# Designing a nanobody against a viral DUF7336 domain

A proline sits in a short loop between two strands of the target, a DUF7336 domain-containing protein from a viral metagenome. Charged and aromatic side chains surround it, and a 112-residue nanobody is modelled against this surface. All structures and binding effects here are computed, not measured, and may be mistaken.

Target sequence: MAMVYLLVTGEYSDYSVKGVCSTKERAEALVKEYCELRVEEMELNGIPCPPKGYHCFCVGMRLSSGVVDYHERCDRGETPEFDVGPNRIVWTGFARDTRHAIKITNEKRIQELARRDLQGADKLEHF

Starting nanobody: EVQLVESGGGLVQAGGSLRLSCVASGITSGLNNAAWYRQPPGNERDWVATIKHNRKHYADSVKGRFTVSRDNAKNTLYLQMNSLEPEDTATYYCWDNKRKIWGQGTLVTVSS

In silico complex, binder last:
């Protein structure tokens, strides 16, 4: 896998990419010449790949019941994520098969229901 | 302030078509993760269709009849509804998942 070398400045809200180099030597030379630059390594085309035996899945599930309203393979280099809607969730991530993907999504559903229960308690306390 | 306004609802006979629009105001990044929901009379709000980046998903009850789309240059989400049935009668809402806001809804009535 090919690597690229980012020239960056700042942290947090001030983080900025100032350039990209194809070799570490070139990046390090530029860092010596410019104050506040540092080098970060990045895999070229570095979209997460599933582990061996895993595939990317996207699952939509109703929060209250756990009924799956869709599931599919999503082999377009999707980044794992978890979308929380008003009464459903969508999980995108790596799983071995559809059943495994649905199980993971249901675990996230249960975690979200628990979080909402705690969020209600937090509102009552009004920190 | 971000607001969503639906339009295009109305009375239509079974077998007919309608196109709903949802215009988002006060946004600069578009409607990249948005959805249509509907609330039939006396029932809970239920999912109809989602558009997330390049992916479109539909509830089984509307597959093949409804198409969701968007025009980010106009900050507008669309729902093309074909082969309408009386069971499609509902108030239709758009939902912006990024900003967690609803529109006010547009009523669709499908008569026999």

Numbering runs sequentially along each chain and follows no antibody scheme. In the starting model, nanobody Y37, W95 and W102 pack against the proline, target P86, while nanobody W47 lies against target D69, Y70 and R88. Every substitution is made in the nanobody, on the running best, which is initially the starting design.

## K52→Y

K52→Y, in CDR2, is predicted to weaken binding. The lysine forms salt bridges with target E81 and D83, whereas the mutant cannot be placed with confidence. A neutral ring probably leaves these carboxylates without a charged partner.

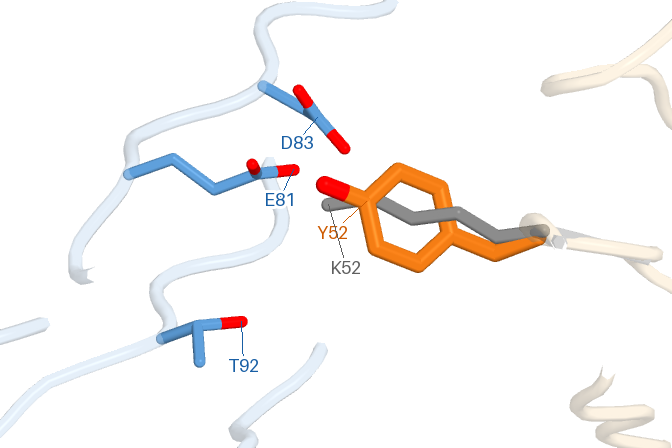
K52→Y is overlaid on the earlier pose near target E81 and D83, with the old side chain gray, the new one orange and target residues blue. Dashes in these pictures mark polar contacts in a single prediction; the text follows the consensus of the predictions, so the two can differ.

## T50→D

With T50→D in CDR2, predicted binding is essentially unchanged. Threonine only grazes target R88. Aspartate forms a salt bridge with it and hydrogen-bonds to target Y70, but the bridge between nanobody D46 and target R62 disappears. The new contacts bring no net gain, and T50 stays.

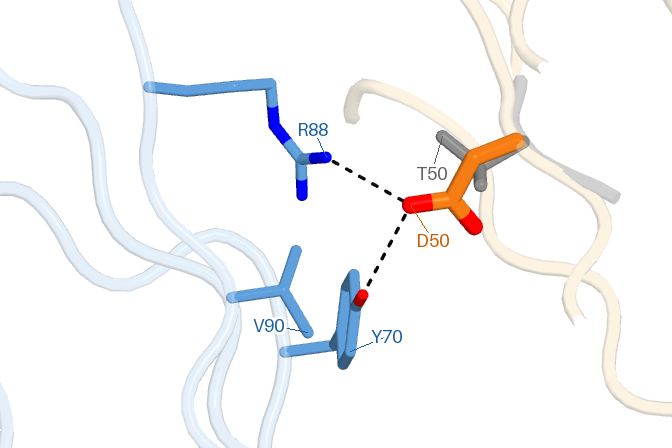
T50→D is shown with target Y70, R88 and V90.

## N33→Y

The CDR1 substitution N33→Y is expected to hurt. Asparagine hydrogen-bonds to target D83, and with tyrosine no reliable pose emerges. The ring may be too bulky to present a donor where the compact amide does.

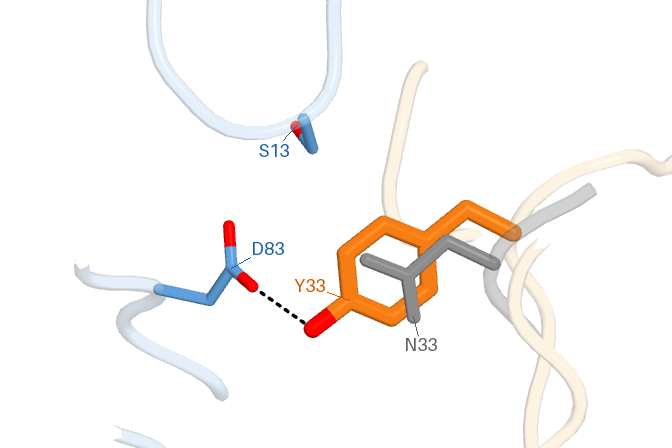
N33→Y is shown with target S13 and D83.

## K52→L

K52→L underperforms in silico. Leucine cannot make the lysine's salt bridges to target E81 and D83, and the pose becomes uncertain. Since both aromatic and aliphatic replacements fare worse, the missing charge is the likely common cause.

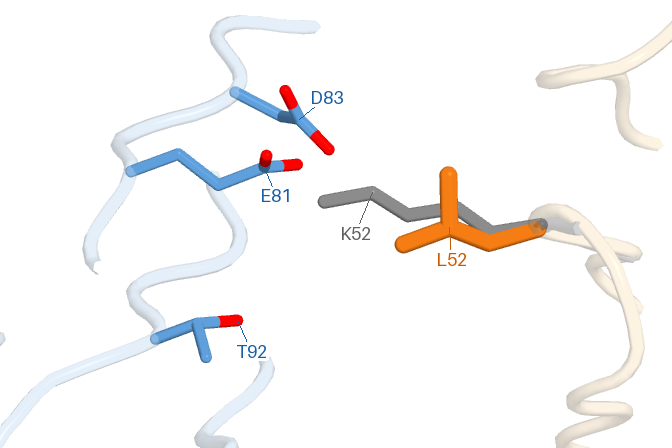
K52→L is overlaid on the earlier pose near target E81 and D83.

## Y58→Q

Y58→Q, in CDR2, leaves predicted binding about the same. The tyrosine has no stable contact with the target to lose. The mutant's pose is unreliable, however, so this is only weak evidence of tolerance, and Y58 is retained.

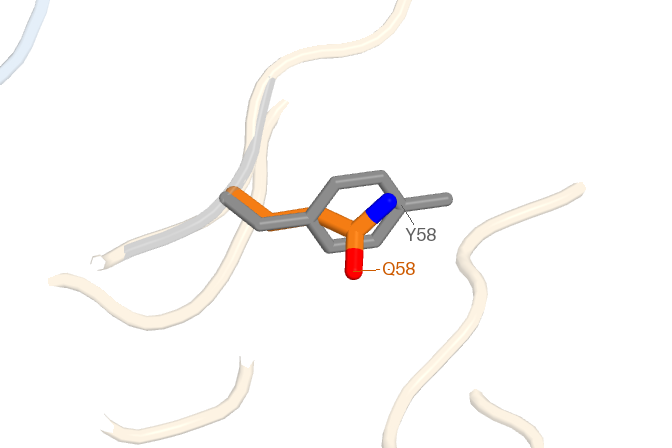
Y58→Q is overlaid on the earlier pose, with no target residue near enough to draw.

## N32→D

N32→D makes little difference in silico. Neither side chain at this CDR1 position engages the target consistently, so the added charge apparently finds no partner. The running best stands.

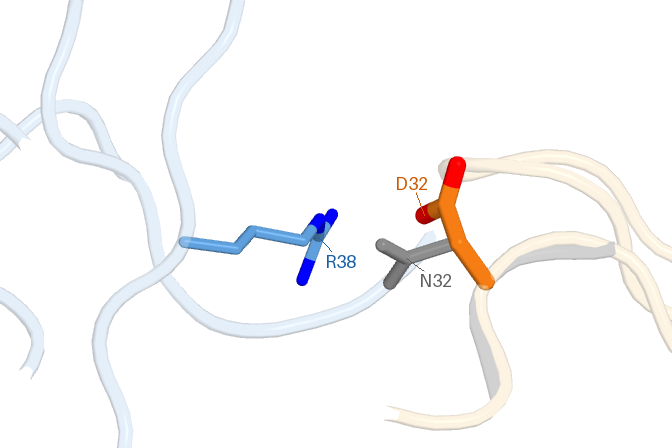
N32→D is shown near target R38, with the old nanobody overlaid on the new pose.

## T50→Q

Predicted binding holds level with T50→Q, which is not adopted. Glutamine hydrogen-bonds to target Y70 and R88, where threonine makes only a glancing contact with the arginine. As with aspartate, the new polar bonds may merely repay the cost of stripping water from the groups involved.

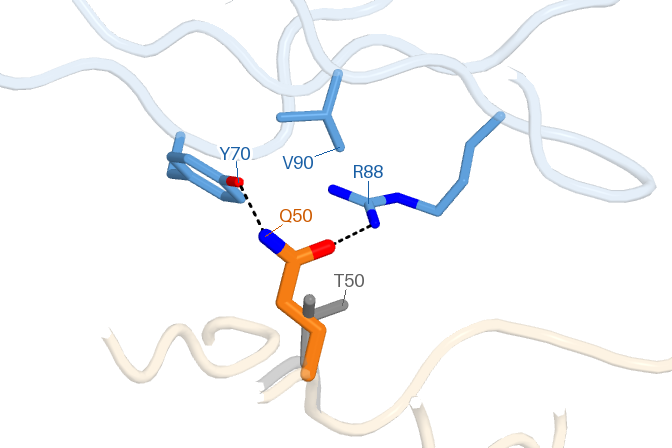
T50→Q is shown with target Y70, R88 and V90, the old nanobody overlaid on the new pose.

## K52→L + N54→T

The CDR2 pair K52→L + N54→T reduces predicted binding. Again the charged partner of target E81 and D83 is removed, and no dependable pose is found. N54 has no lasting target contact to give up. K52→L underperforms by itself and could account for the result, with threonine offering no rescue.

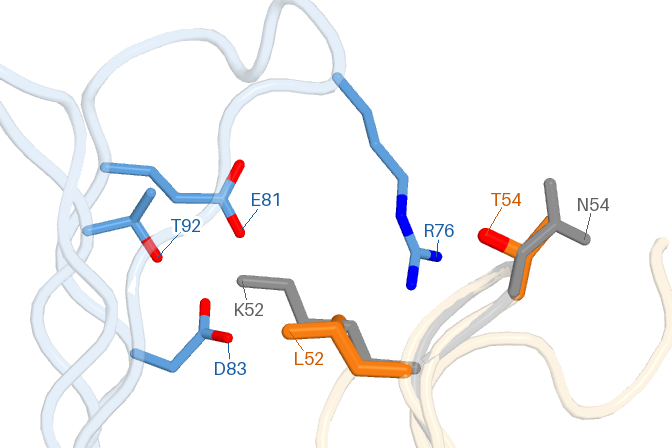
K52→L + N54→T is overlaid on the earlier pose near target R76, E81 and D83.

## W95→M

W95→M, in CDR3, is predicted to weaken binding. Tryptophan packs against target G85 and P86, while the methionine mutant has no well-defined placement. Proline rings pack well on aromatic faces, and a flexible chain probably makes a poor substitute for the broad indole.

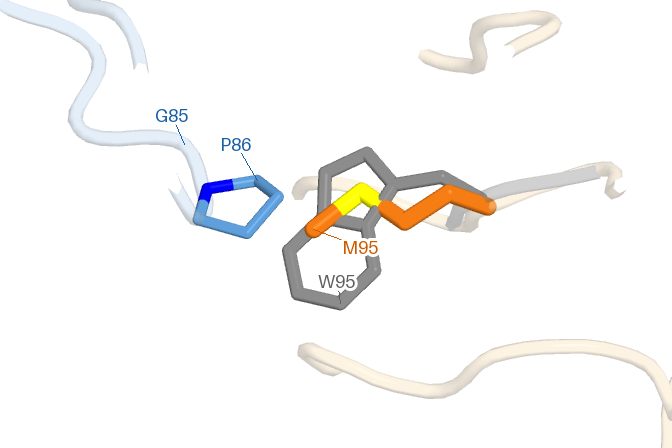
W95→M is overlaid on the earlier pose beside target G85 and P86.

## R55→K + H57→Q

R55→K + H57→Q, both in CDR2, outperforms in silico and becomes the running best. R55 packs against target E78 and forms a salt bridge with it; K55 gives up the packing but bridges to both E78 and target E72. Q57 preserves the histidine's packing on target Y70 but loses its hydrogen bond to E72.

Elsewhere, nanobody E44 gains a salt bridge with target R62, and nanobody N97 gains a hydrogen bond to the backbone of target V84. These changes suggest a small resettling of the interface, and neither substitution can be credited alone.

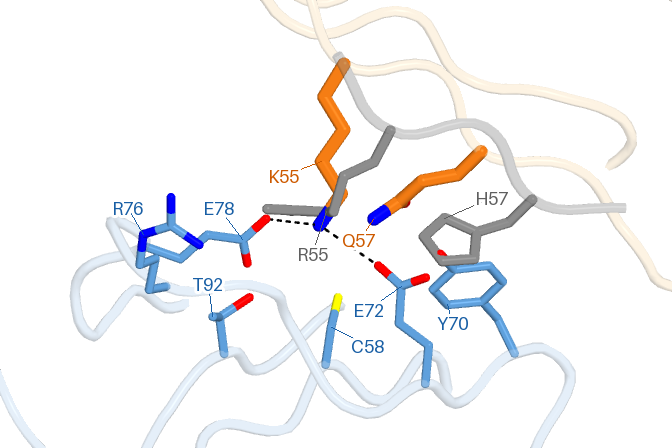
R55→K + H57→Q is shown with target Y70, E72 and E78.

## N97→S

With N97→S in CDR3, predicted binding is sharply reduced. Asparagine hydrogen-bonds to target D83 and to the backbone of target V84, and the serine mutant yields no trustworthy pose. Serine is also polar, but its shorter side chain probably cannot span both partners.

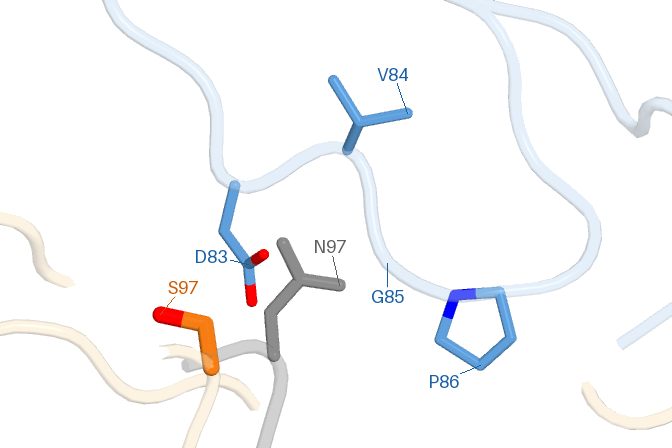
N97→S is shown with target D83, V84, G85 and P86.

## K100→R

K100→R is predicted to strengthen binding and is carried forward. The CDR3 lysine hydrogen-bonds to the backbone of target V84, whereas arginine also reaches that of target G85. Its broad guanidinium group suits neighboring carbonyls, which may outweigh repulsion from nearby target R116. Nanobody K55 also gains packing against target E78.

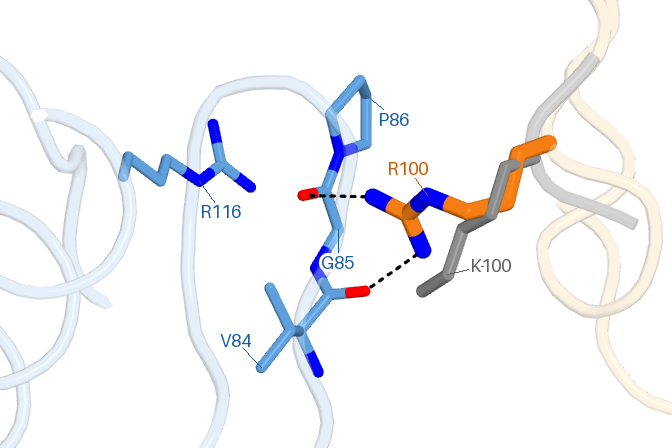
K100→R is shown with target V84, G85, P86 and R116.

## A59→P

A59→P, in CDR2, is expected to help, and this mutant becomes the running best. Alanine and proline both merely brush target D69, so the contacts do not explain the gain. Proline may steady the local backbone, though that is conjecture.

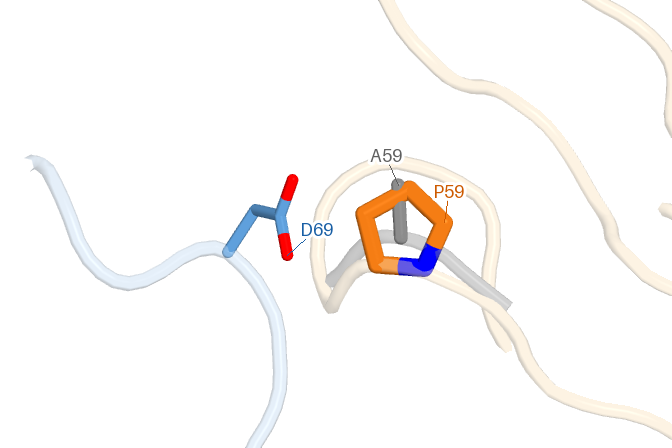
A59→P is shown near target D69, with the old nanobody overlaid on the new pose.

## T28→K + H53→W

T28→K + H53→W has no clear effect on predicted binding and is set aside. Neither position, in CDR1 and CDR2 respectively, holds a contact with the target before or after. Extra charge and aromatic surface seem to offer little without a partner.

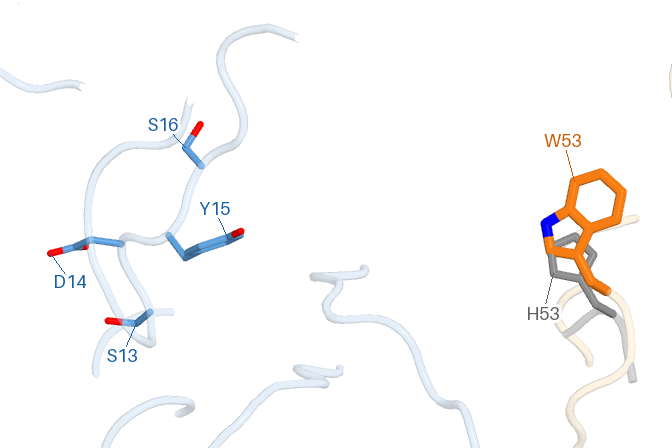
H53→W is shown near target S13, D14, Y15 and S16.

## W95→F

Predicted binding falls with W95→F. Phenylalanine still packs on target P86, as tryptophan does, but nanobody N33 and N97 lose their hydrogen bonds to target D83. Taken with the methionine result, this suggests that the full indole both covers the proline and helps position neighboring polar groups.

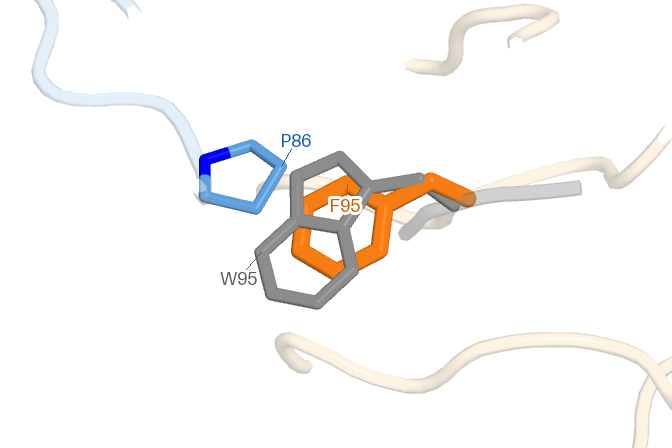
W95→F is shown against target P86.

## K52→L

In the current running best, K52→L is predicted to weaken binding severely. The lysine still pairs with target E81 and D83, and leucine again leaves the pose unresolved. The gains made elsewhere apparently cannot replace this charge pairing.

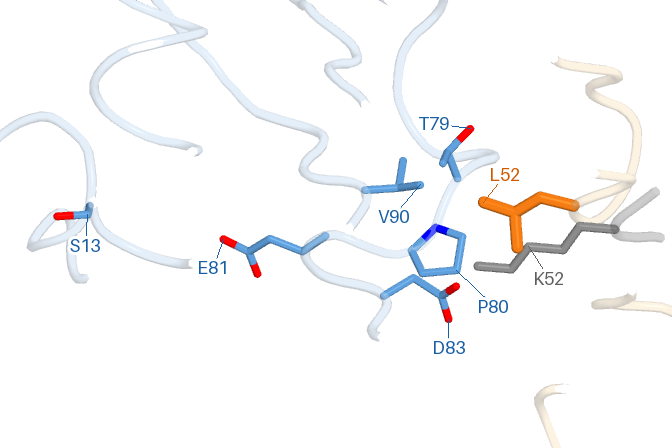
K52→L is shown with target residues including E81, D83 and V90.

## K98→Y

K98→Y is roughly neutral in silico, and the lysine stays. Although it neighbors N97 in CDR3, position 98 makes no persistent target contact with either side chain, which plausibly explains its tolerance.

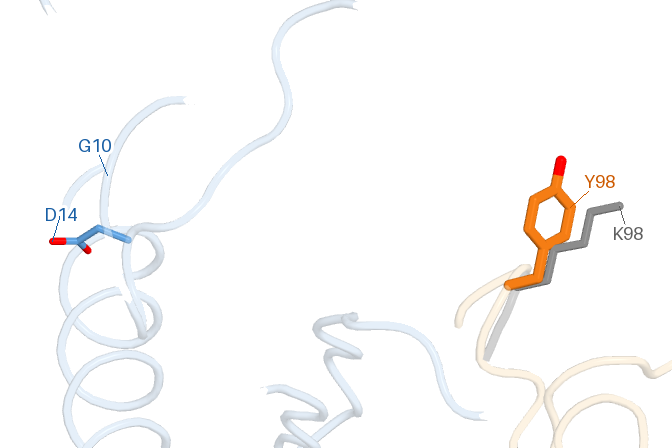
K98→Y is shown near target G10 and D14.

## The resulting design

The best design overall carries R55→K + H57→Q + A59→P + K100→R. It far outperforms the starting nanobody in silico, and its interface is modelled with confidence.

Final nanobody: EVQLVESGGGLVQAGGSLRLSCVASGITSGLNNAAWYRQPPGNERDWVATIKHNKKQYPDSVKGRFTVSRDNAKNTLYLQMNSLEPEDTATYYCWDNKRRIWGQGTLVTVSS

In this model, nanobody R100 also packs against target E125 and forms a salt bridge with it, and nanobody W102 reaches target F127. Nanobody K55 retains its bridge to target E78 but not to E72.

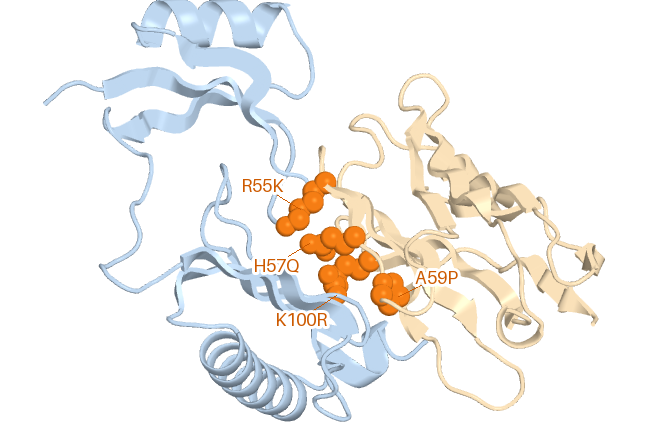
The final complex is shown with the target pale blue, the nanobody pale orange and the substituted side chains as orange spheres.

## What this target wants from a binder

The predictions favor a polar network around target D83 beside an aromatic cover for target P86. On the nanobody, that means a positive lysine at 52 facing target E81 and D83, asparagines at 33 and 97, and tryptophan at 95. Arginine at 100 suits the exposed backbone of target V84 and G85. Lysine 55 with glutamine 57 is favored as a pair, as is proline 59, for less clear reasons.

The nanobody framework also contributes, although no mutant tests it. Y37, W47 and W102 supply aromatic packing, and acidic E44 and D46 pair with target R62.

The predictions argue against an uncharged hydrophobic residue at 52, a bulky ring at 33, a shorter side chain at 97 and smaller replacements for W95. Extra polar contacts at 50 bring no computed benefit, nor do the substitutions tried at 28, 32, 53, 58 and 98, positions that lack stable contact with the target.